# Designing a helical minibinder against a bacterial acetyltransferase

The target is a GCN5-related N-acetyltransferase from Bacteria.

Target sequence: MTVIRRFESGDLLGVLRLCEAEGWPSFPADPPRAMRILTAPGVTTVVAVDDGAVIGFAELFSDGHLQAYLANLVVAADERGSGIGRRLVGEALRLAGGERIDVLSTEEAIGFYRSLPHTDKPGFRIYPFHEGP

Starting binder sequence: SEEFDAAKLDPAKLDGVFIIRAVDYMQRLRKTDPAKLEEAIRILEEHADYANVLLLLFFVTGDPDYEERYLELIQ

Predicted complex (target, then binder):
Amino acid sequence: MTVIRRFESGDLLGVLRLCEAEGWPSFPADPPRAMRILTAPGVTTVVAVDDGAVIGFAELFSDGHLQAYLANLVVAADERGSGIGRRLVGEALRLAGGERIDVLSTEEAIGFYRSLPHTDKPGFRIYPFHEGP
Amino acid sequence: SEEFDAAKLDPAKLDGVFIIRAVDYMQRLRKTDPAKLEEAIRILEEHADYANVLLLLFFVTGDPDYEERYLELIQ
Repeated sequence: MTVIRRFESGDLLGVLRLCEAEGWPSFPADPPRAMRILTAPGVTTVVAVDDGAVIGFAELFSDGHLQAYLANLVVAADERGSGIGRRLVGEALRLAGGERIDVLSTEEAIGFYRSLPHTDKPGFRIYPFHEGP
Repeated sequence: SEEFDAAKLDPAKLDGVFIIRAVDYMQRLRKTDPAKLEEAIRILEEHADYANVLLLLFFVTGDPDYEERYLELIQ
């Protein structure tokens, strides 16, 4: 049985394992920074847990009322196609509050986001002006 | 396949990949060699002024004291 709930500090190991397995090096590279990011003010982080294992997580920024941004959505490769991603996004928004979510998709995830109620919007990733991409 | 050796630890170079491997190894020791697990924990405690060492100790032991100290240290 998969439970979707708020991230707790004890979930950090499971999140790090998932990120490592999925090839996302930022959080495993710096666990204290990952913790600060996942628990920052204005951030709603939820986990999907099955038999004590973290099999997915979502990190959502929200103003609590109107708009949100989905900063991270990770689902274990062997759990994809089971509805976990949809449940994570839905629960994150329910907890955070807001009427809509913006996201910048990877190429691989475009099909997932197109399966949700959406409109296409152009997007940009802007770096600090003294740094390039 | 690689074993964790607390006696050779450089606490300043710990990262999450190292922690994952160390936790996996130390949890196996709980069943196979509990005395070695206790020794590894004692050695790690000598470095409990490092956030990543506190985190490793918390993951292995479940002791909320390590978690509390970790959270305080990373503020």

Every structure and every outcome described here was computed by a structure prediction model, and none has been checked by experiment.

## 1. I19Y and N52Y

The first trial put tyrosine at two binder positions, I19 in helix 1 and N52 in helix 3. Measured against the starting design, which served as the baseline, the pair was predicted to diminish binding by a large margin, and the baseline stayed as it was. I19 had only grazed the target's P31, while N52 had rested against P32. With both tyrosines in place, the model could not settle on a way to dock the binder. Two bulky aromatic rings may have been too large for the space beside these prolines, though the trial cannot say which one mattered more.

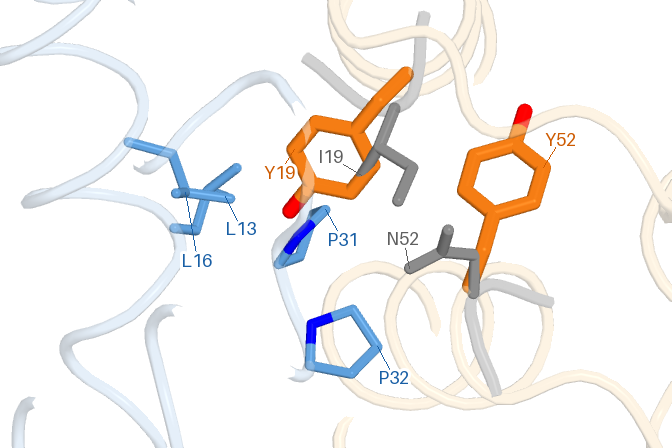
The I19Y and N52Y mutations laid onto the earlier design's pose, near L13, L16, P31 and P32 of the target, with old side chains in gray, new ones in orange and target residues in blue. Throughout, dashed lines are the polar contacts of just the one model drawn; the text counts only contacts that most of the models share.

## 2. D15I, I20Q and I74Q

This trial combined D15I, in the loop before helix 1, with I20Q in helix 1 and I74Q in helix 4. The modelled interaction became far weaker, so none of the three was kept. In the baseline, D15 lay at the edge of the interface near P28, A29 and P31. I20 packed against L16 and R17, and I74 covered P32 and M35 while its backbone hydrogen-bonded to R36. No dependable placement survived the changes. A likely contributor is that two greasy side chains facing largely nonpolar neighbors became polar amides, but the three effects cannot be separated.

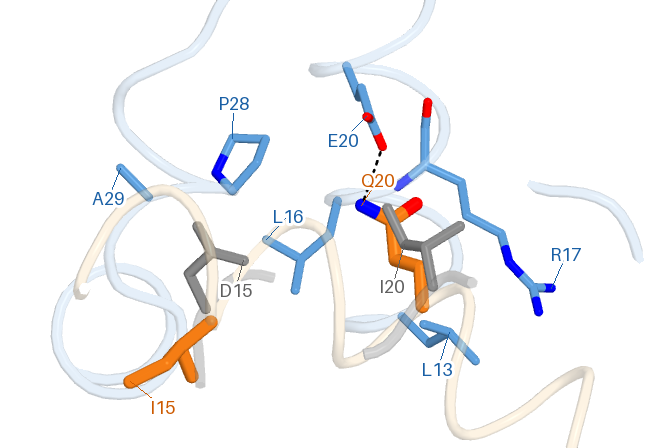
The D15I and I20Q mutations, shown with L13, L16, R17, E20, P28 and A29 of the target.

## 3. D24R, A51K and Y70F

Three mutations were made together: D24R in helix 1, A51K in helix 3 and Y70F in helix 4. The variant was expected to be a much weaker binder than the baseline, which was retained. D24 had formed a salt bridge with the target's R17, A51 had lightly touched P32, and Y70 had packed on P32 and M35. The variant had no reliable docked arrangement. D24R offers the plainest explanation, since it replaces an attractive charge pair with two positive charges facing each other. Even so, the trial does not isolate it from the other two.

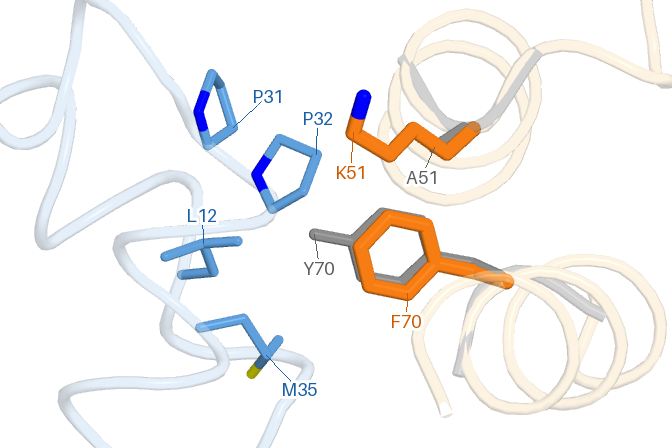
The A51K and Y70F mutations laid onto the earlier design's pose, beside L12, P31, P32 and M35 of the target.

## 4. I19W and I74M

Here I19 in helix 1 became tryptophan and I74 in helix 4 became methionine. Predicted affinity fell, and the baseline did not change. This time the binder still docked. W19 made fuller contact than isoleucine had, reaching L16 and P31 of the target. M74 kept its contact with P32 and touched R36, but it lost M35 and the backbone hydrogen bond to R36. Elsewhere, I20 came away from R17, F58 from G10 and L55 from L12, although V23, A51 and L55 found new partners in L13 and P32. The larger tryptophan may have pushed established contacts out of place, so that its own gain did not pay for the losses.

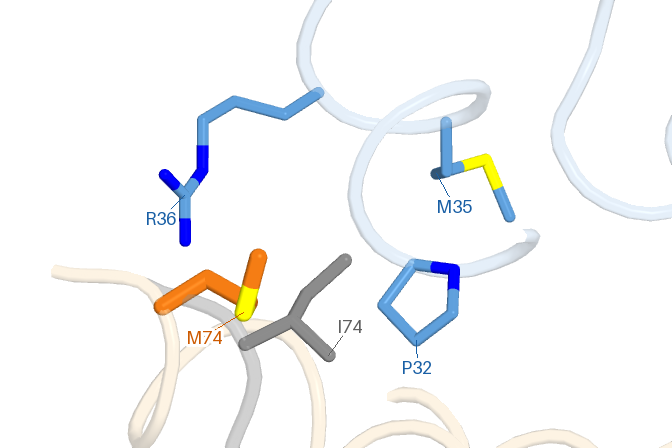
The I74M mutation, with P32, M35 and R36 of the target.

## 5. I20K, L55F and F59M

This trial changed three residues at the center of the interface: I20K in helix 1, with L55F and F59M in helix 3. Binding was predicted to be far weaker, and the baseline carried on unaltered. I20 had packed on L16 and R17, L55 on L12 and P31, and F59 on L12 and L13. Together they formed much of the binder's greasy core contact, and once they were altered the model found no trustworthy pose. Lysine at position 20 would bring a positive charge near the target's own R17, a plausible penalty, but the helix 3 changes may have done as much harm.

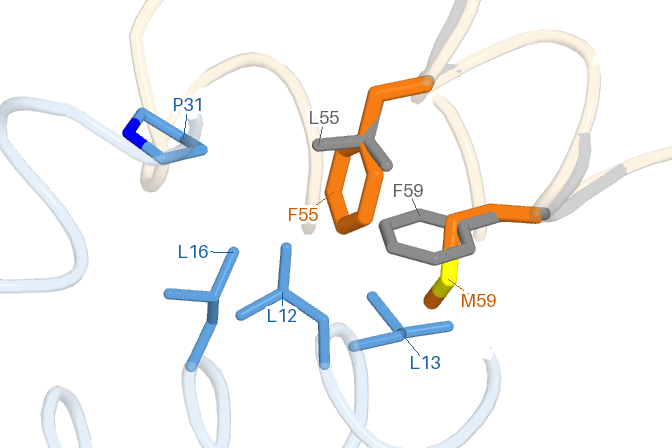
The L55F and F59M mutations laid onto the earlier design's pose, near L12, L13, L16 and P31 of the target.

## 6. N52R and F59Y

Two helix 3 positions changed here, N52 to arginine and F59 to tyrosine. The combination was expected to hurt badly, and the baseline was left in place. N52 had sat against P32, and F59 had been buried against the target's L12 and L13. With both replaced, the docked position was no longer well defined. Tyrosine adds a polar hydroxyl to a ring that faced two leucines, which could be costly there. The arginine might equally be to blame, because neither change was tried alone.

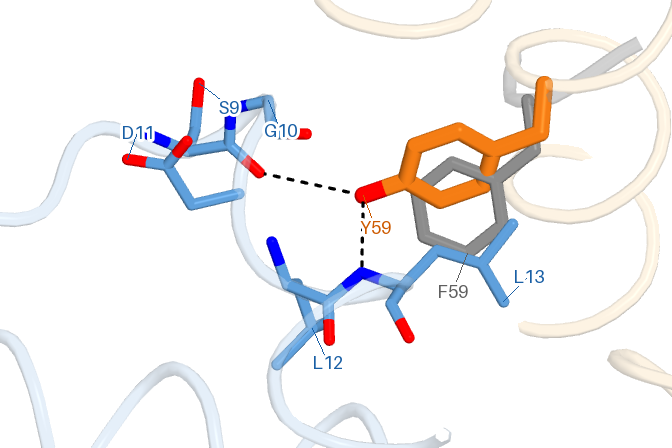
The F59Y mutation, surrounded by S9, G10, D11, L12 and L13 of the target.

## 7. Y70F

A single mutation, Y70F in helix 4, was made to the baseline. It was predicted to boost binding by a large margin, and F70 became part of the new baseline. Both the old and the new ring packed on P32 and M35 of the target, while I74, one turn further along, gained contact with R36. The tyrosine hydroxyl had made no recorded hydrogen bond to the target, so removing it probably left a ring better matched to nonpolar surroundings. Because this trial tested the mutation alone, it also suggests that the failure of Y70F alongside D24R and A51K came from its companions.

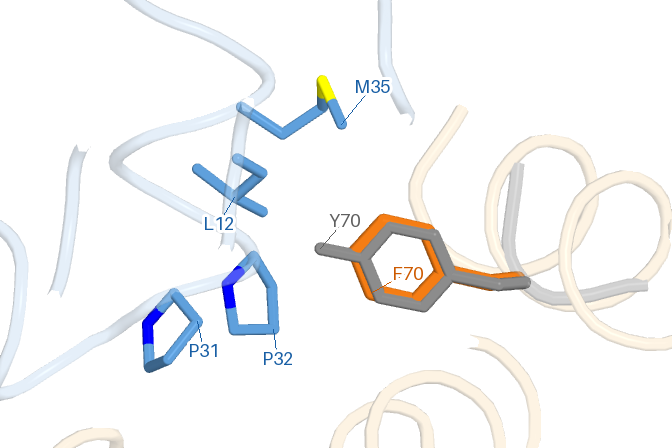
The Y70F mutation, set against L12, P31, P32 and M35 of the target.

## 8. A48G

A48, in the loop leading into helix 3, was changed to glycine. Predicted affinity was essentially unchanged, and the baseline kept its alanine. Neither residue had a lasting contact with the target. Glycine can make a loop more flexible, but any such effect was too small to show in the prediction, which fits a position that lies away from the interface.

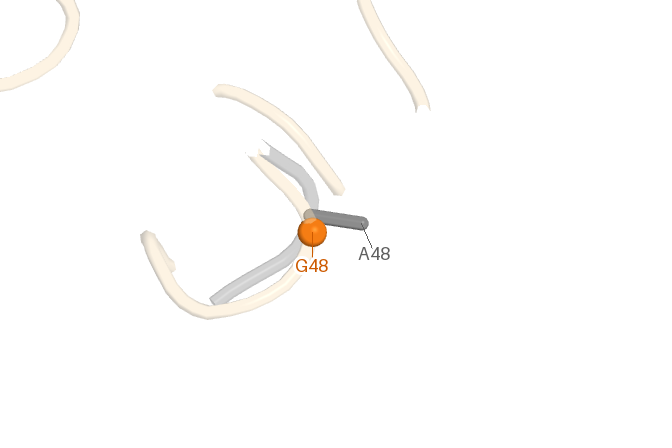
The A48G mutation, with no target residue close enough to be drawn.

## 9. V17A, F58I and F70H

This trial joined V17A in helix 1, F58I in helix 3 and F70H in helix 4. The modelled interaction became much weaker, and the baseline stood. A17 still brushed E20 and P28 of the target, as valine had. I58 lost the contact that F58 had made with G10, and H70 held on to M35 but no longer packed on P32. L71 also left M35, and I74 left P32, while A51 and L55 moved onto P32. Histidine is more polar than phenylalanine and so probably a poorer match for this greasy patch, though the share owed to F58I remains unknown.

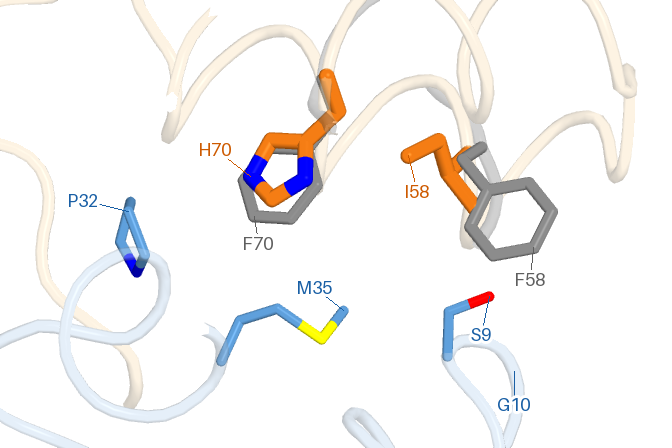
The F58I and F70H mutations, with S9, G10, P32 and M35 of the target.

## 10. A51P

A51, near the start of helix 3, was replaced by proline. The change was predicted to make no real difference, so the baseline still carried alanine. Both residues made only slight contact with the target's P32. Proline often disrupts the middle of a helix but is usually tolerated in the first turn, which may be why it did no predicted harm here.

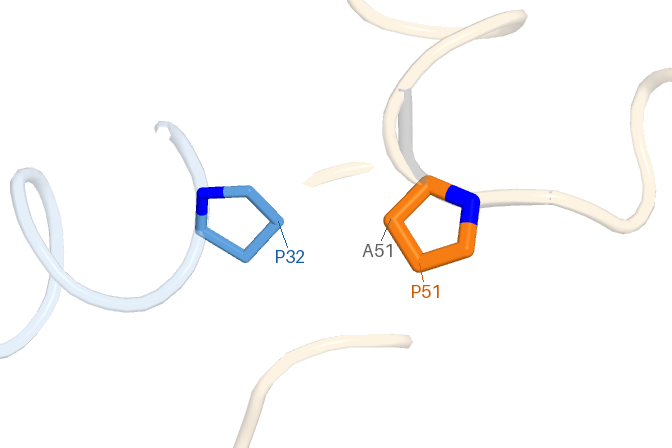
The A51P mutation, beside P32 of the target.

## 11. A51P and L71Y

The same proline was tried again, now with L71Y in helix 4. This pair was expected to be a stronger binder, and both mutations joined the baseline. P51 now packed properly on P32. Y71 kept the contact leucine had made with M35 and added a hydrogen bond to the target's S9. V23 and F58 gained contacts with L13 and S9, while I74 gave up P32 and M35. Since A51P had been neutral alone, the tyrosine probably mattered, by pairing a ring for M35 with a polar group for S9. Whether it needs the proline was not tested.

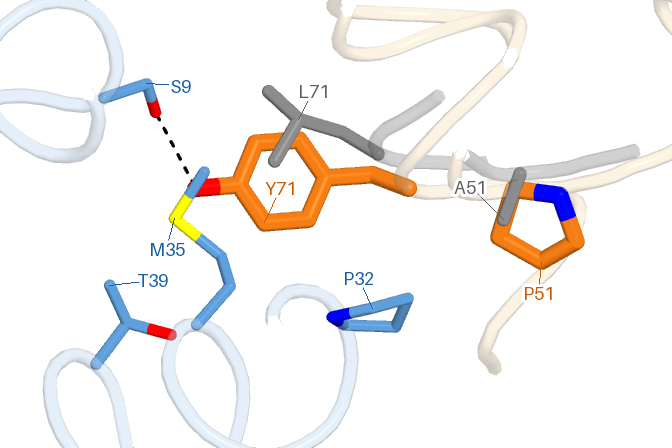
The A51P and L71Y mutations, near S9, P32, M35 and T39 of the target.

## 12. E3D

E3, in the loop at the beginning of the binder, was shortened to aspartate. Predicted binding was about the same, and the baseline kept glutamate. Neither side chain had a steady contact with the target, and the negative charge was preserved, so little was changed that the interface could feel.

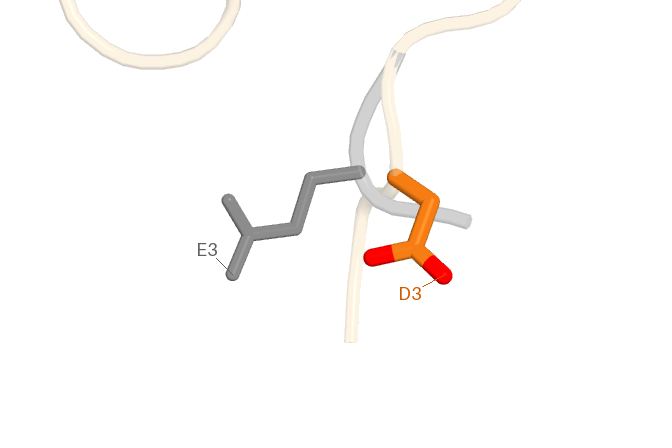
The E3D mutation, with no target residue close enough to be drawn.

## 13. F70M, I74A and Q75L

Three neighbors near the end of the binder changed together: F70M and I74A in helix 4, and Q75L just after it. The variant was predicted to bind far more weakly, and the baseline was not updated. M70 still packed on P32 and M35, and L75 gained contact with R36. A74, however, lost both the packing on R36 and the backbone hydrogen bond to it. Y71 exchanged its hydrogen bond with S9 for one with T39. Alanine was probably too small to fill isoleucine's place, but the trial cannot divide the loss among the three.

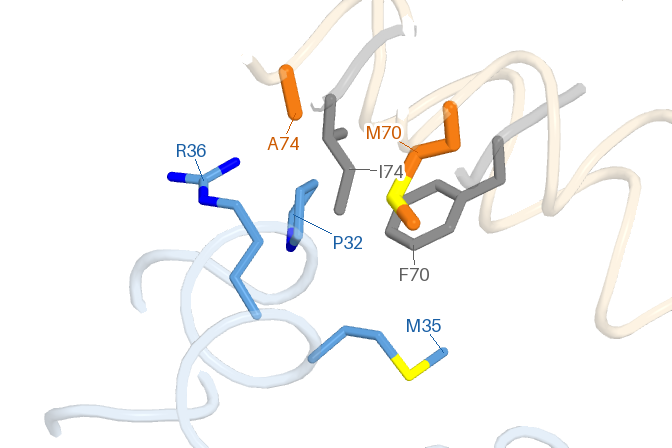
The F70M and I74A mutations, shown with P32, M35 and R36 of the target.

## 14. A22Y, A48G and Y71L

This trial combined A22Y in helix 1, A48G in the loop before helix 3, and Y71L, which restored the original leucine in helix 4. Predicted affinity fell, and the baseline held. Positions 22 and 48 made no steady contact with the target before or after. L71 still packed on M35 but could not replace the hydrogen bond to S9. V23 and F58 also lost contacts, while I74 regained P32 and M35. The missing polar partner for S9 is a reasonable explanation, though A22Y was never tested alone.

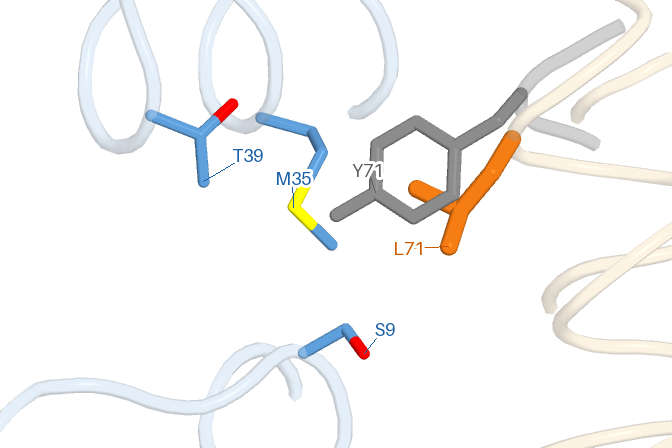
The Y71L mutation, near S9, M35 and T39 of the target.

## 15. N52W and F70M

N52 in helix 3 became tryptophan, and F70 in helix 4 became methionine. The pair was expected to hurt severely, so the baseline kept both original residues. W52 packed on D30 as well as P32, and M70 still covered P32 and M35. The one recorded loss was the hydrogen bond between Y71 and the target's S9. The bulk of tryptophan may have shifted the helices slightly, but these contacts do not fully account for so large a drop.

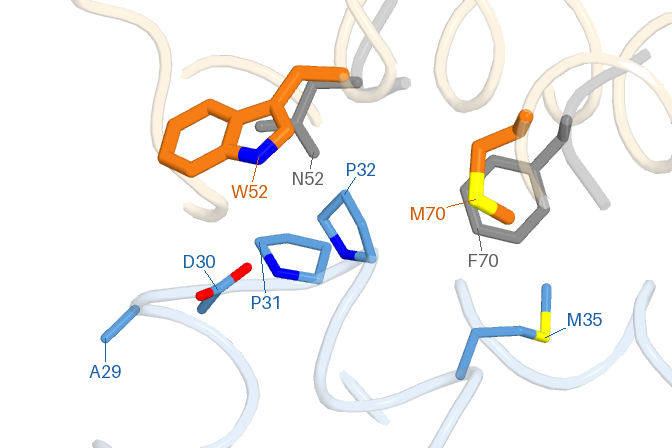
The N52W and F70M mutations, with A29, D30, P31, P32 and M35 of the target.

## 16. A12S, F18M and N52Q

The last trial joined A12S in a loop, F18M in helix 1 and N52Q in helix 3. The modelled interaction grew stronger, and all three mutations entered the baseline. Positions 12 and 18 had no steady contact with the target in either version. Q52 packed on P32 as asparagine had, and I19 now packed on P31. Glutamine keeps the amide while adding a little length, which may suit the edge of the proline patch. The contacts do not show which of the three produced the gain.

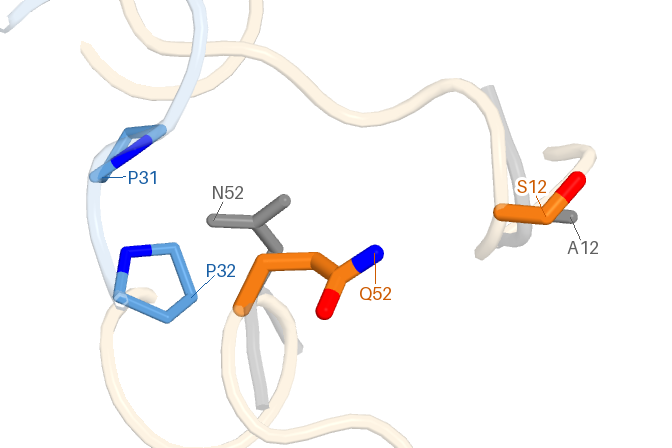
The A12S and N52Q mutations, with P31 and P32 of the target.

## The final design

The overall best was the design from trial 16, which carries A12S, F18M, A51P, N52Q, Y70F and L71Y. It is predicted to bind far more strongly than the starting design.

Final binder sequence: SEEFDAAKLDPSKLDGVMIIRAVDYMQRLRKTDPAKLEEAIRILEEHADYPQVLLLLFFVTGDPDYEERFYELIQ

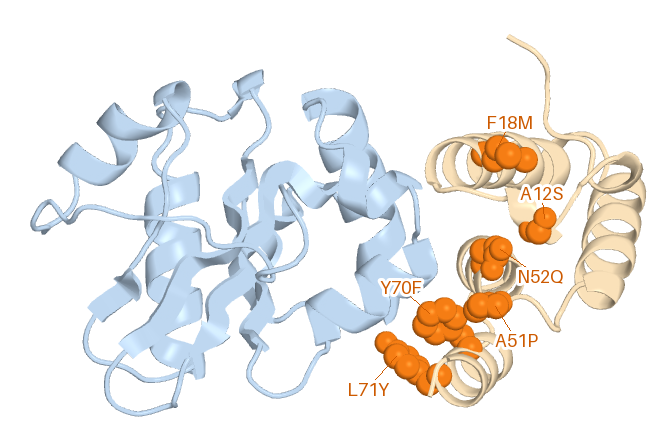
The whole final complex, with the target in pale blue, the binder in pale orange and the side chains that differ from the start as orange spheres.

## What this target wants from a binder

The predictions favor a greasy binder surface with a few well-placed polar contacts. The clearest lesson is at position 70, where phenylalanine against P32 and M35 did much better than tyrosine in a direct test. Histidine and methionine appeared there only in losing combinations. At position 71, tyrosine looks best, since it can meet both M35 and S9, although its gain came together with A51P.

Isoleucine at positions 20 and 74, leucine at 55 and phenylalanine at 58 and 59 are best left alone. Every replacement tried there lost, but always in company, so the cost of each is uncertain. D24 is worth keeping as a negative partner for the target's R17. Position 52, beside P32, seems to want a modest polar side chain: glutamine was in a winning set, while tyrosine, arginine and tryptophan were all in losing ones. Position 19 likewise did poorly whenever its isoleucine became a large aromatic.

What to avoid, then, is positive charge near R17, polar groups facing the leucines and P32 without a partner, and extra bulk beside the prolines. Changes away from the interface, such as A48G and E3D, are expected to matter little.